# Mutating a nanobody against an RHS repeat protein

The target was an RHS repeat protein from Betaproteobacteria.

Target sequence: MTTHAPATLRHFVTYTGVSLPLRLTTPLEASDLQNRITFYRAYYNAQDQLTDVEKVVYGEIESSHHYLYHANGTLQQARIVVVADEETTLMTFAEDGTLLSTETIA

Starting nanobody, numbered sequentially along the chain: EVQLVESGGGLVQPGGSLTLSCAASGFTEDPLYTAWYRQAPGKKRELVAGITNGGSIRYMDSVKGRFTISRDNAKNSVYLQMNSLRAEDTAVYYCARAVLDRDTMAFRMHWGQGTLVTVSS

The two are predicted to dock like this:
């Protein structure tokens, strides 16, 4: 028998600040999405940590981040995809927030 | 055009001190992170010290207590004070700035040209 941590899906107008994980702001309801060209779609794990954020433009994902966390709750890894660039950037962090490495994968 | 310009490198004897400077220009985004890296010949580039946008500071273990990173936001500059220098600190030192493109969410790392530090008797 397996147990999954539940995922929560939310939508936002934008994000603020210069930090990772992104700080999403201005929540949207599902009914608000039909008339918006651009919005952000966000997934949260059972610990209420942001695990995925997608920038949606004209119904297509243009870019995304995926986040993994250390056991102490700090960011461990950010995987960044920009679809037009056809590249993935992988950033790895120490428990104290230090950026340890970056890598570009085709 | 964005630029990072390092200065302050040179030849110094073991136990000596140097101050490295990194002046940034042309950037429109605030950095996620500004850091000093170093690379000795034939070795991988390694993080020496870094400072986040919010001011959190980190050092690699081998330089803790000897090196101090600081910044002057008014001059758009970051500094590395290096004390008690050892032969193993010999490397080219690079300033790096990590920025997140506000529009695309893309990560970009910008590098300076490097400044050589040689620790030799």
């Amino acid at each position: 028998m397996t147990t999954h941590a539940p995922a929560t899906l939310r939508h936002f107008v934008t994000y603020t600040g210069v930090s990772l994980p992104l700080r999403l702001t201005t929540p949207l309801e599902a009914s608000d999405l039909q008339n918006r060209i651009t919005f952000y779609r966000a997934y949260y794990n059972a610990q209420d940590q942001l695990t995925d954020v997608e920038k949606v433009v004209y119904g297509e994902i243009e870019s995304s981040h995926h986040y993994l966390y250390h056991a102490n709750g700090t960011l461990q890894q950010a995987r960044i995809v920009v679809v037009a660039d056809e590249e993935t950037t992988l950033m790895t962090f120490a428990e104290d927030g230090t950026l340890l490495s970056t890598e570009t994968i085709a | 055009e964005v630029q990072l310009v390092e200065s302050g490198g040179g030849l110094v004897q073991p136990g000596g001190s140097l101050t490295l400077s990194c002046a940034a220009s042309g950037f429109t985004e605030d950095p996620l992170y500004t850091a000093w890296y170093r690379q000795a010949p034939g070795k991988k580039r390694e993080l020496v010290a870094g400072i986040t946008n919010g001011g959190s500071i980190r050092y690699m273990d081998s330089v803790k207590g000897r090196f101090t990173i600081s910044r002057d936001n008014a001059k758009n500059s970051v500094y590395l004070q290096m004390n008690s220098l050892r032969a193993e600190d010999t490397a080219v030192y690079y300033c790096a700035r990590a920025v997140l493109d506000r529009d695309t969410m893309a990560f970009r790392m910008h590098w300076g040209q490097g400044t050589l530090v040689t620790v030799s008797s």

All structures and outcomes here were computed rather than measured.

## The middle of CDR3 and CDR2

The first trial made the mutation Met105→Leu in the binder's CDR3. The methionine lay against target Tyr15, Leu22, Tyr40, Ser63, Ser64 and His65, and its backbone hydrogen-bonded to His65. The mutant was predicted to bind less avidly than the parent sequence, the best design so far, and was discarded. No reliable pose emerged for leucine, but its shorter, branched side chain may have fitted this pocket less well than flexible methionine.

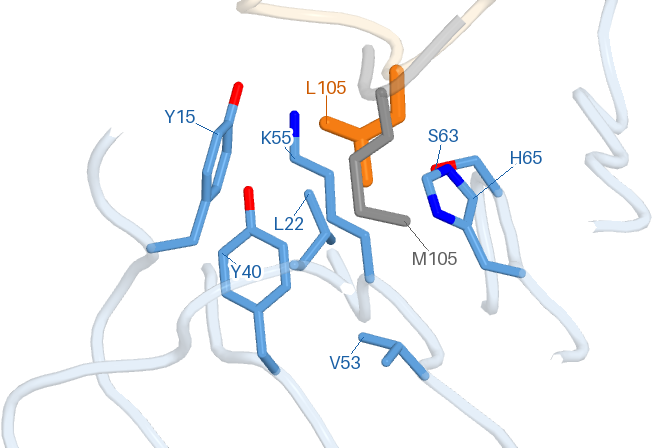
Met105→Leu, with the old side chain in gray, the new one in orange, and target residues including Tyr15, Tyr40 and His65 in blue. Only one of the repeated predictions is pictured each time, with dashes for its possible hydrogen bonds; the text follows the consensus of the predictions, so the two can differ.

The second trial, Arg58→His, replaced a CDR2 residue that touched target Asp96 and Thr98 and formed a salt bridge with the aspartate. Predicted binding remained about the same, and the parent sequence stood. Histidine retained only Thr98, while binder Met105 gained contact with target Val53. The salt bridge apparently contributed little, as is common when water competes for the charges.

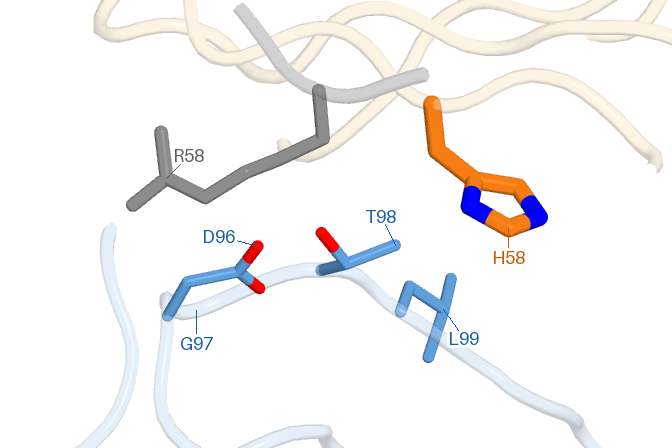
Arg58→His beside target Asp96, Gly97, Thr98 and Leu99.

In the third trial, Asp103→Gly changed a CDR3 residue that met target Lys55 through both a salt bridge and a backbone hydrogen bond. The modelled interface became weaker, and the mutation was dropped. Glycine kept the backbone bond but lost the salt bridge. This charge pair probably mattered, although glycine may also have loosened the loop.

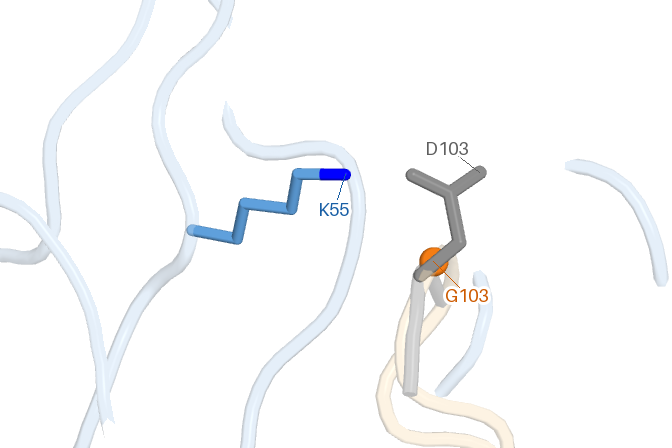
Asp103→Gly beside target Lys55.

The fourth trial combined Asn53→His with Arg58→His in CDR2, where the asparagine touched target Val18 and the arginine met target Asp96 and Thr98. The double mutant was predicted to bind more avidly and became the parent sequence. Binder His53 still touched Val18, and His58 kept Thr98 alone. Because Arg58→His had been neutral by itself, the gain pointed to His53, alone or together with His58. Its ring may have covered the valine better than the small amide had.

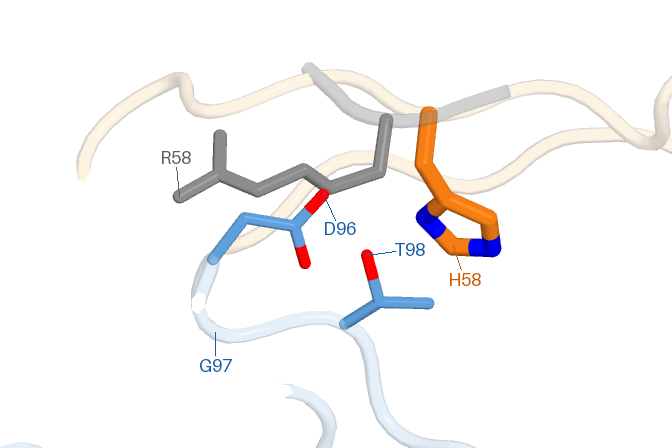
Arg58→His beside target Asp96, Gly97 and Thr98.

## CDR1 and the flank of CDR3

The fifth trial introduced Tyr33→Gln in CDR1, where the tyrosine rested against target Leu99. Predicted binding improved greatly, and the mutation was carried forward. Glutamine preserved that contact and added a hydrogen bond to the Leu99 backbone. Binder Leu47, in the framework, now reached target Leu100, and binder Met105 reached target Val53, while binder Leu32 left target Val18. The slimmer polar side chain probably satisfied a backbone group while letting the surfaces settle closer.

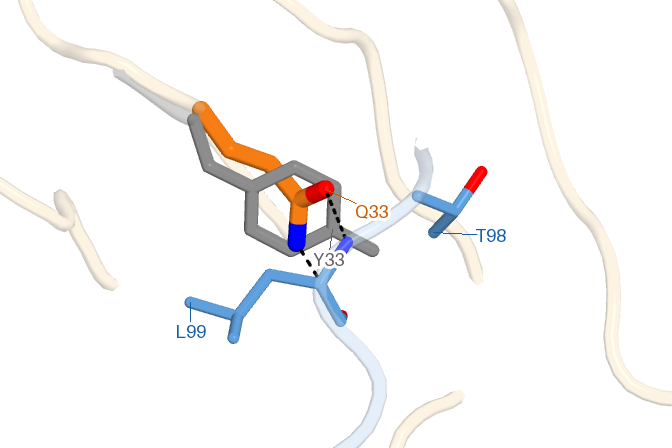
Tyr33→Gln beside target Thr98 and Leu99.

The sixth trial, Phe107→Tyr, added a hydroxyl to a CDR3 ring that contacted target Thr89, Met91, Leu99 and Thr102. The computed interface became stronger, and Tyr107 entered the parent sequence. Of those partners the tyrosine kept only Met91, but it now touched target Leu20 and hydrogen-bonded to the backbone of target Val18 and Ser19. Among other shifts, binder Leu32 gained target Leu99 and binder Thr104 gained target Val82. Bridging from Met91 to the loop around Leu20 may explain the gain.

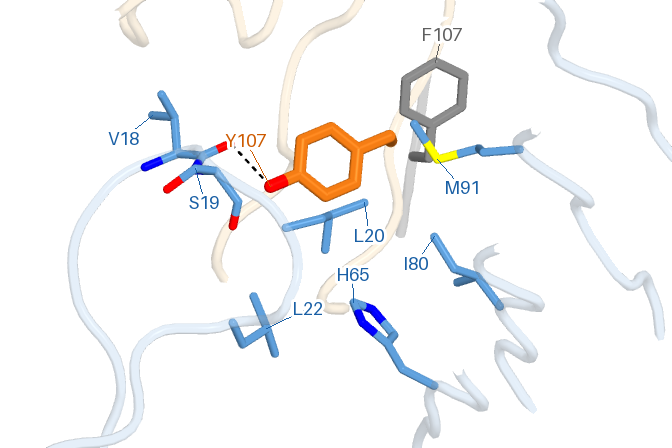
Phe107→Tyr among target residues including Val18, Ser19, Leu20 and Met91.

The seventh trial paired Tyr107→Asn with Met109→Tyr in CDR3. The tyrosine spanned target Val18 to Leu20 and Met91, and the methionine touched target Thr102. This mutant was expected to bind far less avidly and was rejected. Both new residues hydrogen-bonded to Thr102, and Asn107 kept Met91 but lost the target loop. The new polar bonds probably could not replace the lost packing, though neither mutation was tested alone.

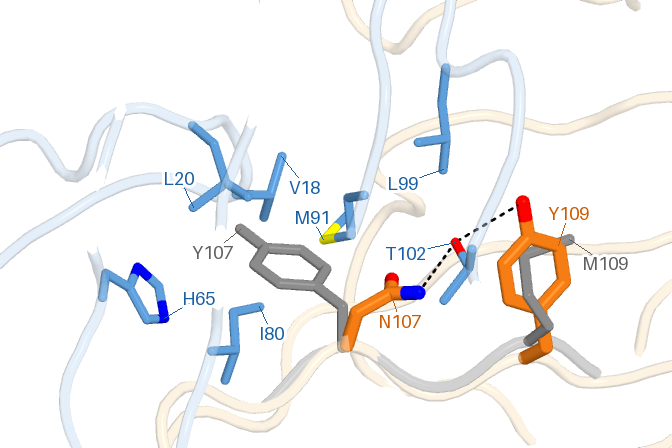
Tyr107→Asn and Met109→Tyr near target residues including Leu20, Met91 and Thr102.

## The edges of CDR1 and CDR2

The eighth trial combined Thr34→Glu in CDR1 with Thr52→Arg in CDR2. Thr34 had no persistent contact with the target, and Thr52 only grazed target Gly97. Predicted binding was essentially unchanged, so neither mutation was kept. Glu34 found no partner, whereas Arg52 lay against Gly97 and hydrogen-bonded to the backbone of target Asp96. Binder Tyr37 also bonded to the backbone of target Leu100. The cost of ordering and desolvating polar groups may have offset these additions.

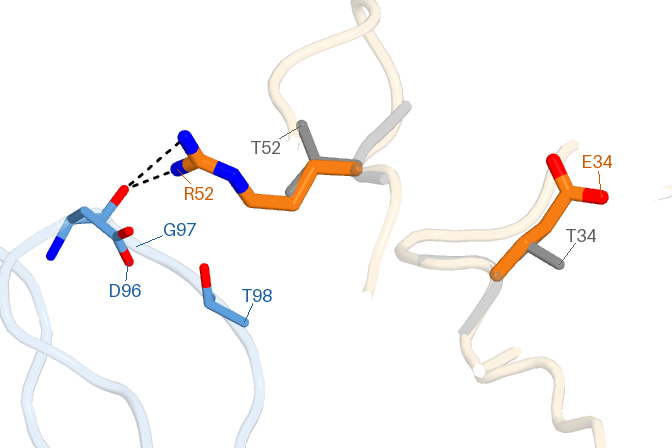
Thr52→Arg and Thr34→Glu, with target Asp96, Gly97 and Thr98.

The ninth trial made Thr34→Glu alone, at the same noncontacting binder position. The modelled interface became neither stronger nor weaker, and the parent sequence stood. Glutamate again made no lasting contact, which probably explained its neutrality and suggested that Arg52 had also had little net effect.

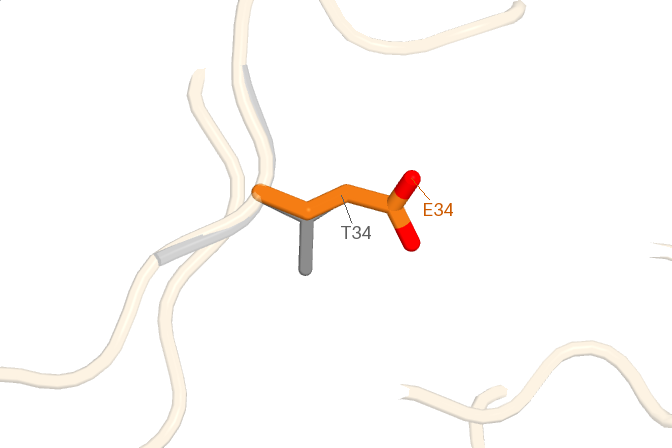
Thr34→Glu, with no target residue near enough to be drawn.

## CDR3 and the neighboring surface

The tenth trial joined Arg102→Val with Tyr107→Trp in CDR3. The arginine lay against target Tyr15, bonded to it through its own backbone, and also bonded to the backbone of target Gly17. The tyrosine linked the target's Val18 to Leu20 segment with Met91. The mutant was predicted to bind far less avidly and was discarded. Val102 kept only the backbone bond to Tyr15. Trp107 touched target Val18, Leu20, Ile80 and Met91 but made no hydrogen bonds to them. The lost arginine contacts, the bulk of the indole, or both could have been responsible.

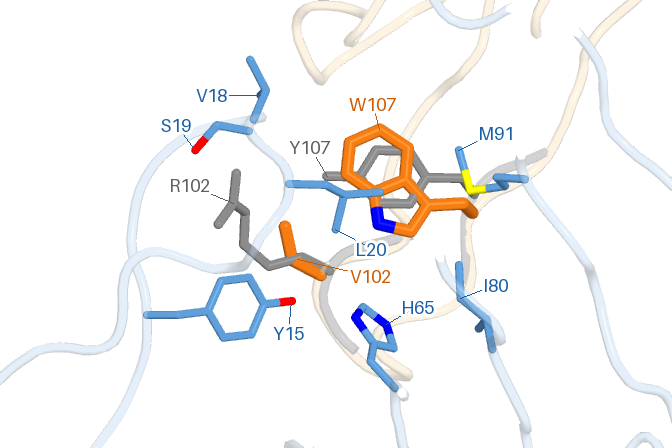
Tyr107→Trp and Arg102→Val near target residues including Tyr15, Val18, Leu20 and Met91.

The eleventh trial, Tyr107→Ile, changed only the binder tyrosine, with its bonds to target Val18 and Ser19 and its packing against Leu20 and Met91. Computed binding stayed about level, and tyrosine was retained. Isoleucine lacked the hydrogen bonds but nestled among target Leu20, Ile80 and Met91. Well-fitted hydrophobic contact could apparently substitute for those bonds. Both isoleucine and tyrosine reached Leu20, which the original phenylalanine had not.

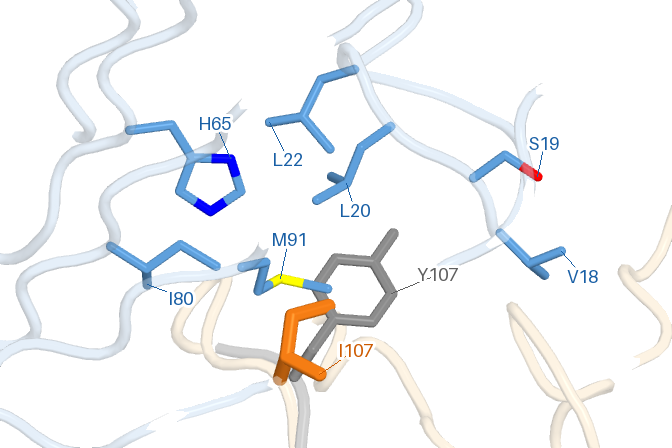
Tyr107→Ile among target residues including Leu20, Ile80 and Met91.

The twelfth trial made Met105→Tyr. By then the binder methionine contacted target Tyr15, Leu22, Tyr40, Val53, Lys55, Ser63, Ser64 and His65. The predicted interface became much weaker, and the mutation was dropped. Tyrosine kept Tyr15, Tyr40, Lys55 and the backbone bond to His65 but lost the remaining packing, and binder Arg102 lost its backbone bond to target Tyr15. A rigid ring probably could not follow the contours of the pocket.

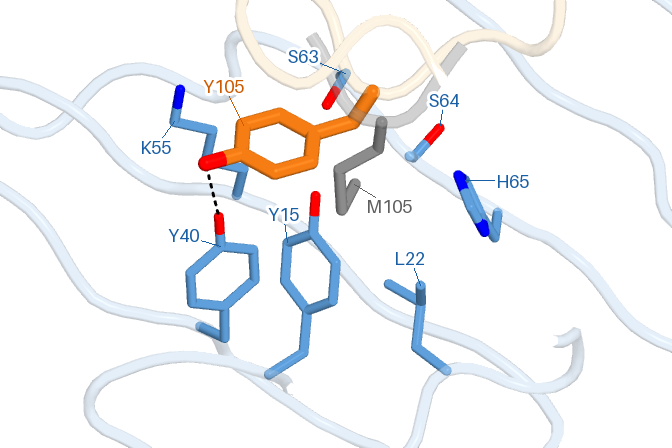
Met105→Tyr among target residues including Tyr15, Leu22, Tyr40 and His65.

In the thirteenth trial, Thr52→Tyr enlarged the CDR2 residue that skimmed target Gly97. The mutant was expected to bind less avidly than the parent sequence and was set aside. The ring pressed against Gly97, while binder Leu32 exchanged target Leu20 and Leu99 for Phe93. Since the long, flexible arginine had been tolerated here, the ring's rigid shape was a likelier cause than size alone.

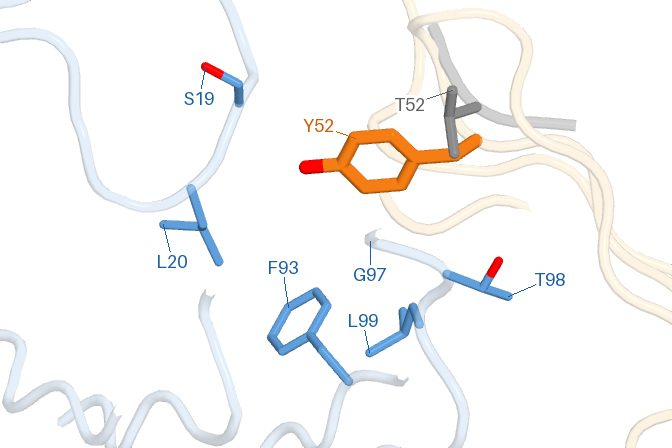
Thr52→Tyr near target residues including Leu20, Phe93, Gly97 and Leu99.

The fourteenth trial, Met105→His, again replaced the binder methionine in the pocket lined by target Tyr15, Leu22, Tyr40, Val53 and His65. Predicted binding deteriorated sharply, and methionine stayed. Histidine hydrogen-bonded to Tyr15 and touched target Tyr15, Tyr40, Lys55 and His65, but lost Leu22, Val53, Ser63, Ser64 and the backbone bond to His65. Taken with leucine and tyrosine, this suggested that the pocket preferred a long, unbranched, nonpolar side chain.

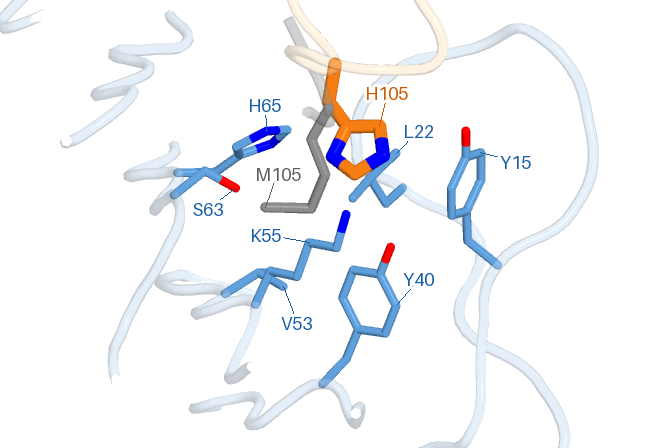
Met105→His among target residues including Tyr15, Leu22, Val53 and His65.

The fifteenth trial combined Thr104→Asp with Tyr107→Phe in CDR3. The threonine touched target Val82 and made a backbone bond to target Ser63, while the tyrosine bridged the target's Leu20 loop and Met91. The modelled interface became weaker, and the pair was rejected. Asp104 kept the threonine's contacts but brought its negative charge near target Asp85. Phe107 touched target Ile80 and Met91 without reaching the loop. Reversing the earlier gain at position 107 could have accounted for the loss, with charge repulsion a possible contributor.

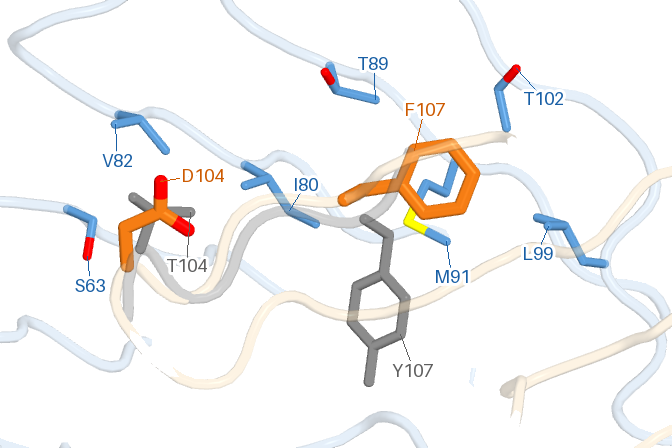
Tyr107→Phe and Thr104→Asp near target residues including Ser63, Ile80, Val82 and Met91.

## CDR2 and the base of CDR3

The sixteenth trial paired His58→Tyr with Ala98→Val. Binder His58 rested on target Thr98, and binder Ala98 only brushed target Leu99. The mutant was predicted to bind much as the parent sequence did and was not adopted. Tyr58 kept Thr98, and Val98 met Leu99 more fully. Binder Met109 lost target Thr102, and binder Leu32 again traded target Leu20 and Leu99 for Phe93, so that shift did not always accompany a penalty. Gains and losses may have balanced.

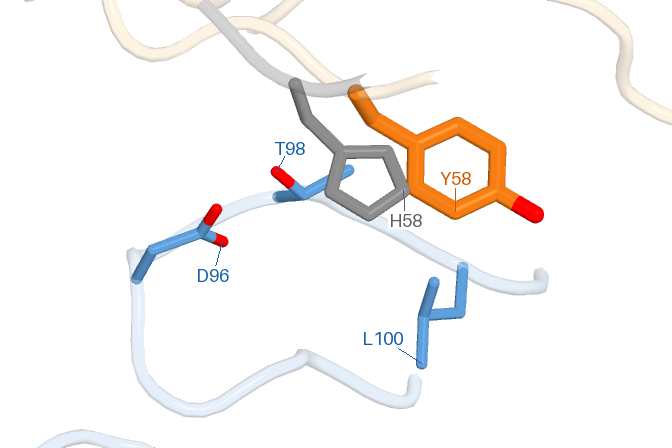
His58→Tyr beside target Asp96, Thr98 and Leu100.

The seventeenth trial made His53→Tyr at the CDR2 contact with target Val18. Predicted binding was about unchanged, and histidine remained. Tyrosine lay against the same valine, suggesting that either ring could cover it. A new salt bridge between binder Arg108 and target Asp85 brought no evident benefit.

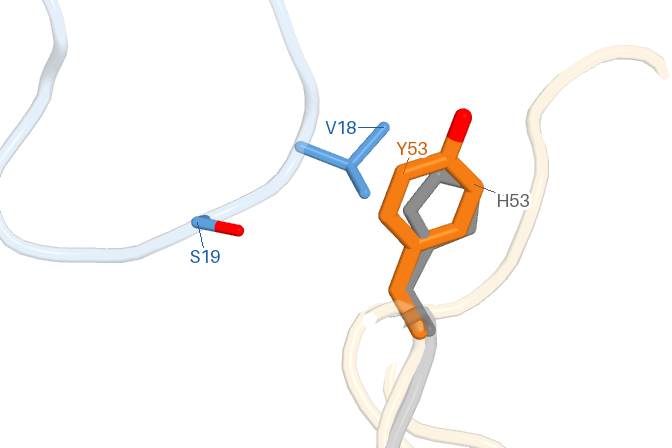
His53→Tyr beside target Val18 and Ser19.

## The whole interface

The best design emerged from the sixth trial and carried Tyr33→Gln, Asn53→His, Arg58→His and Phe107→Tyr. It was predicted to bind far better than the starting nanobody, with a confidently modelled interface.

Final sequence: EVQLVESGGGLVQPGGSLTLSCAASGFTEDPLQTAWYRQAPGKKRELVAGITHGGSIHYMDSVKGRFTISRDNAKNSVYLQMNSLRAEDTAVYYCARAVLDRDTMAYRMHWGQGTLVTVSS

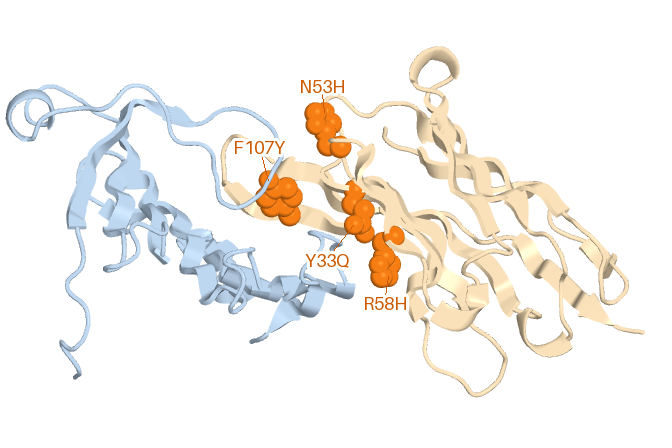
The final complex, with the target in pale blue, the binder in pale orange, and side chains that differ from the start as orange spheres.

The predictions favored a binder anchored by CDR3, with flexible Met105 in the pocket around target Tyr15, Tyr40 and His65, and acidic Asp103 opposite target Lys55. At binder position 107 they favored tyrosine or isoleucine, each spanning target Leu20 and Met91. Outside CDR3, they favored Gln33 bonding to the backbone of target Leu99 and probably a ring at position 53 over target Val18. Binder positions 34 and 58 tolerated the substitutions tried.

The predictions argued against a branched or ring-shaped side chain at binder position 105, glycine at 103 and tyrosine at 52. Val102, Asp104, Asn107, Trp107 and Tyr109 in the binder were also suspect, although each appeared only in a double mutant. Extra hydrogen bonds and salt bridges did not reliably improve predicted binding, and did not appear to compensate for a poorer fit in CDR3.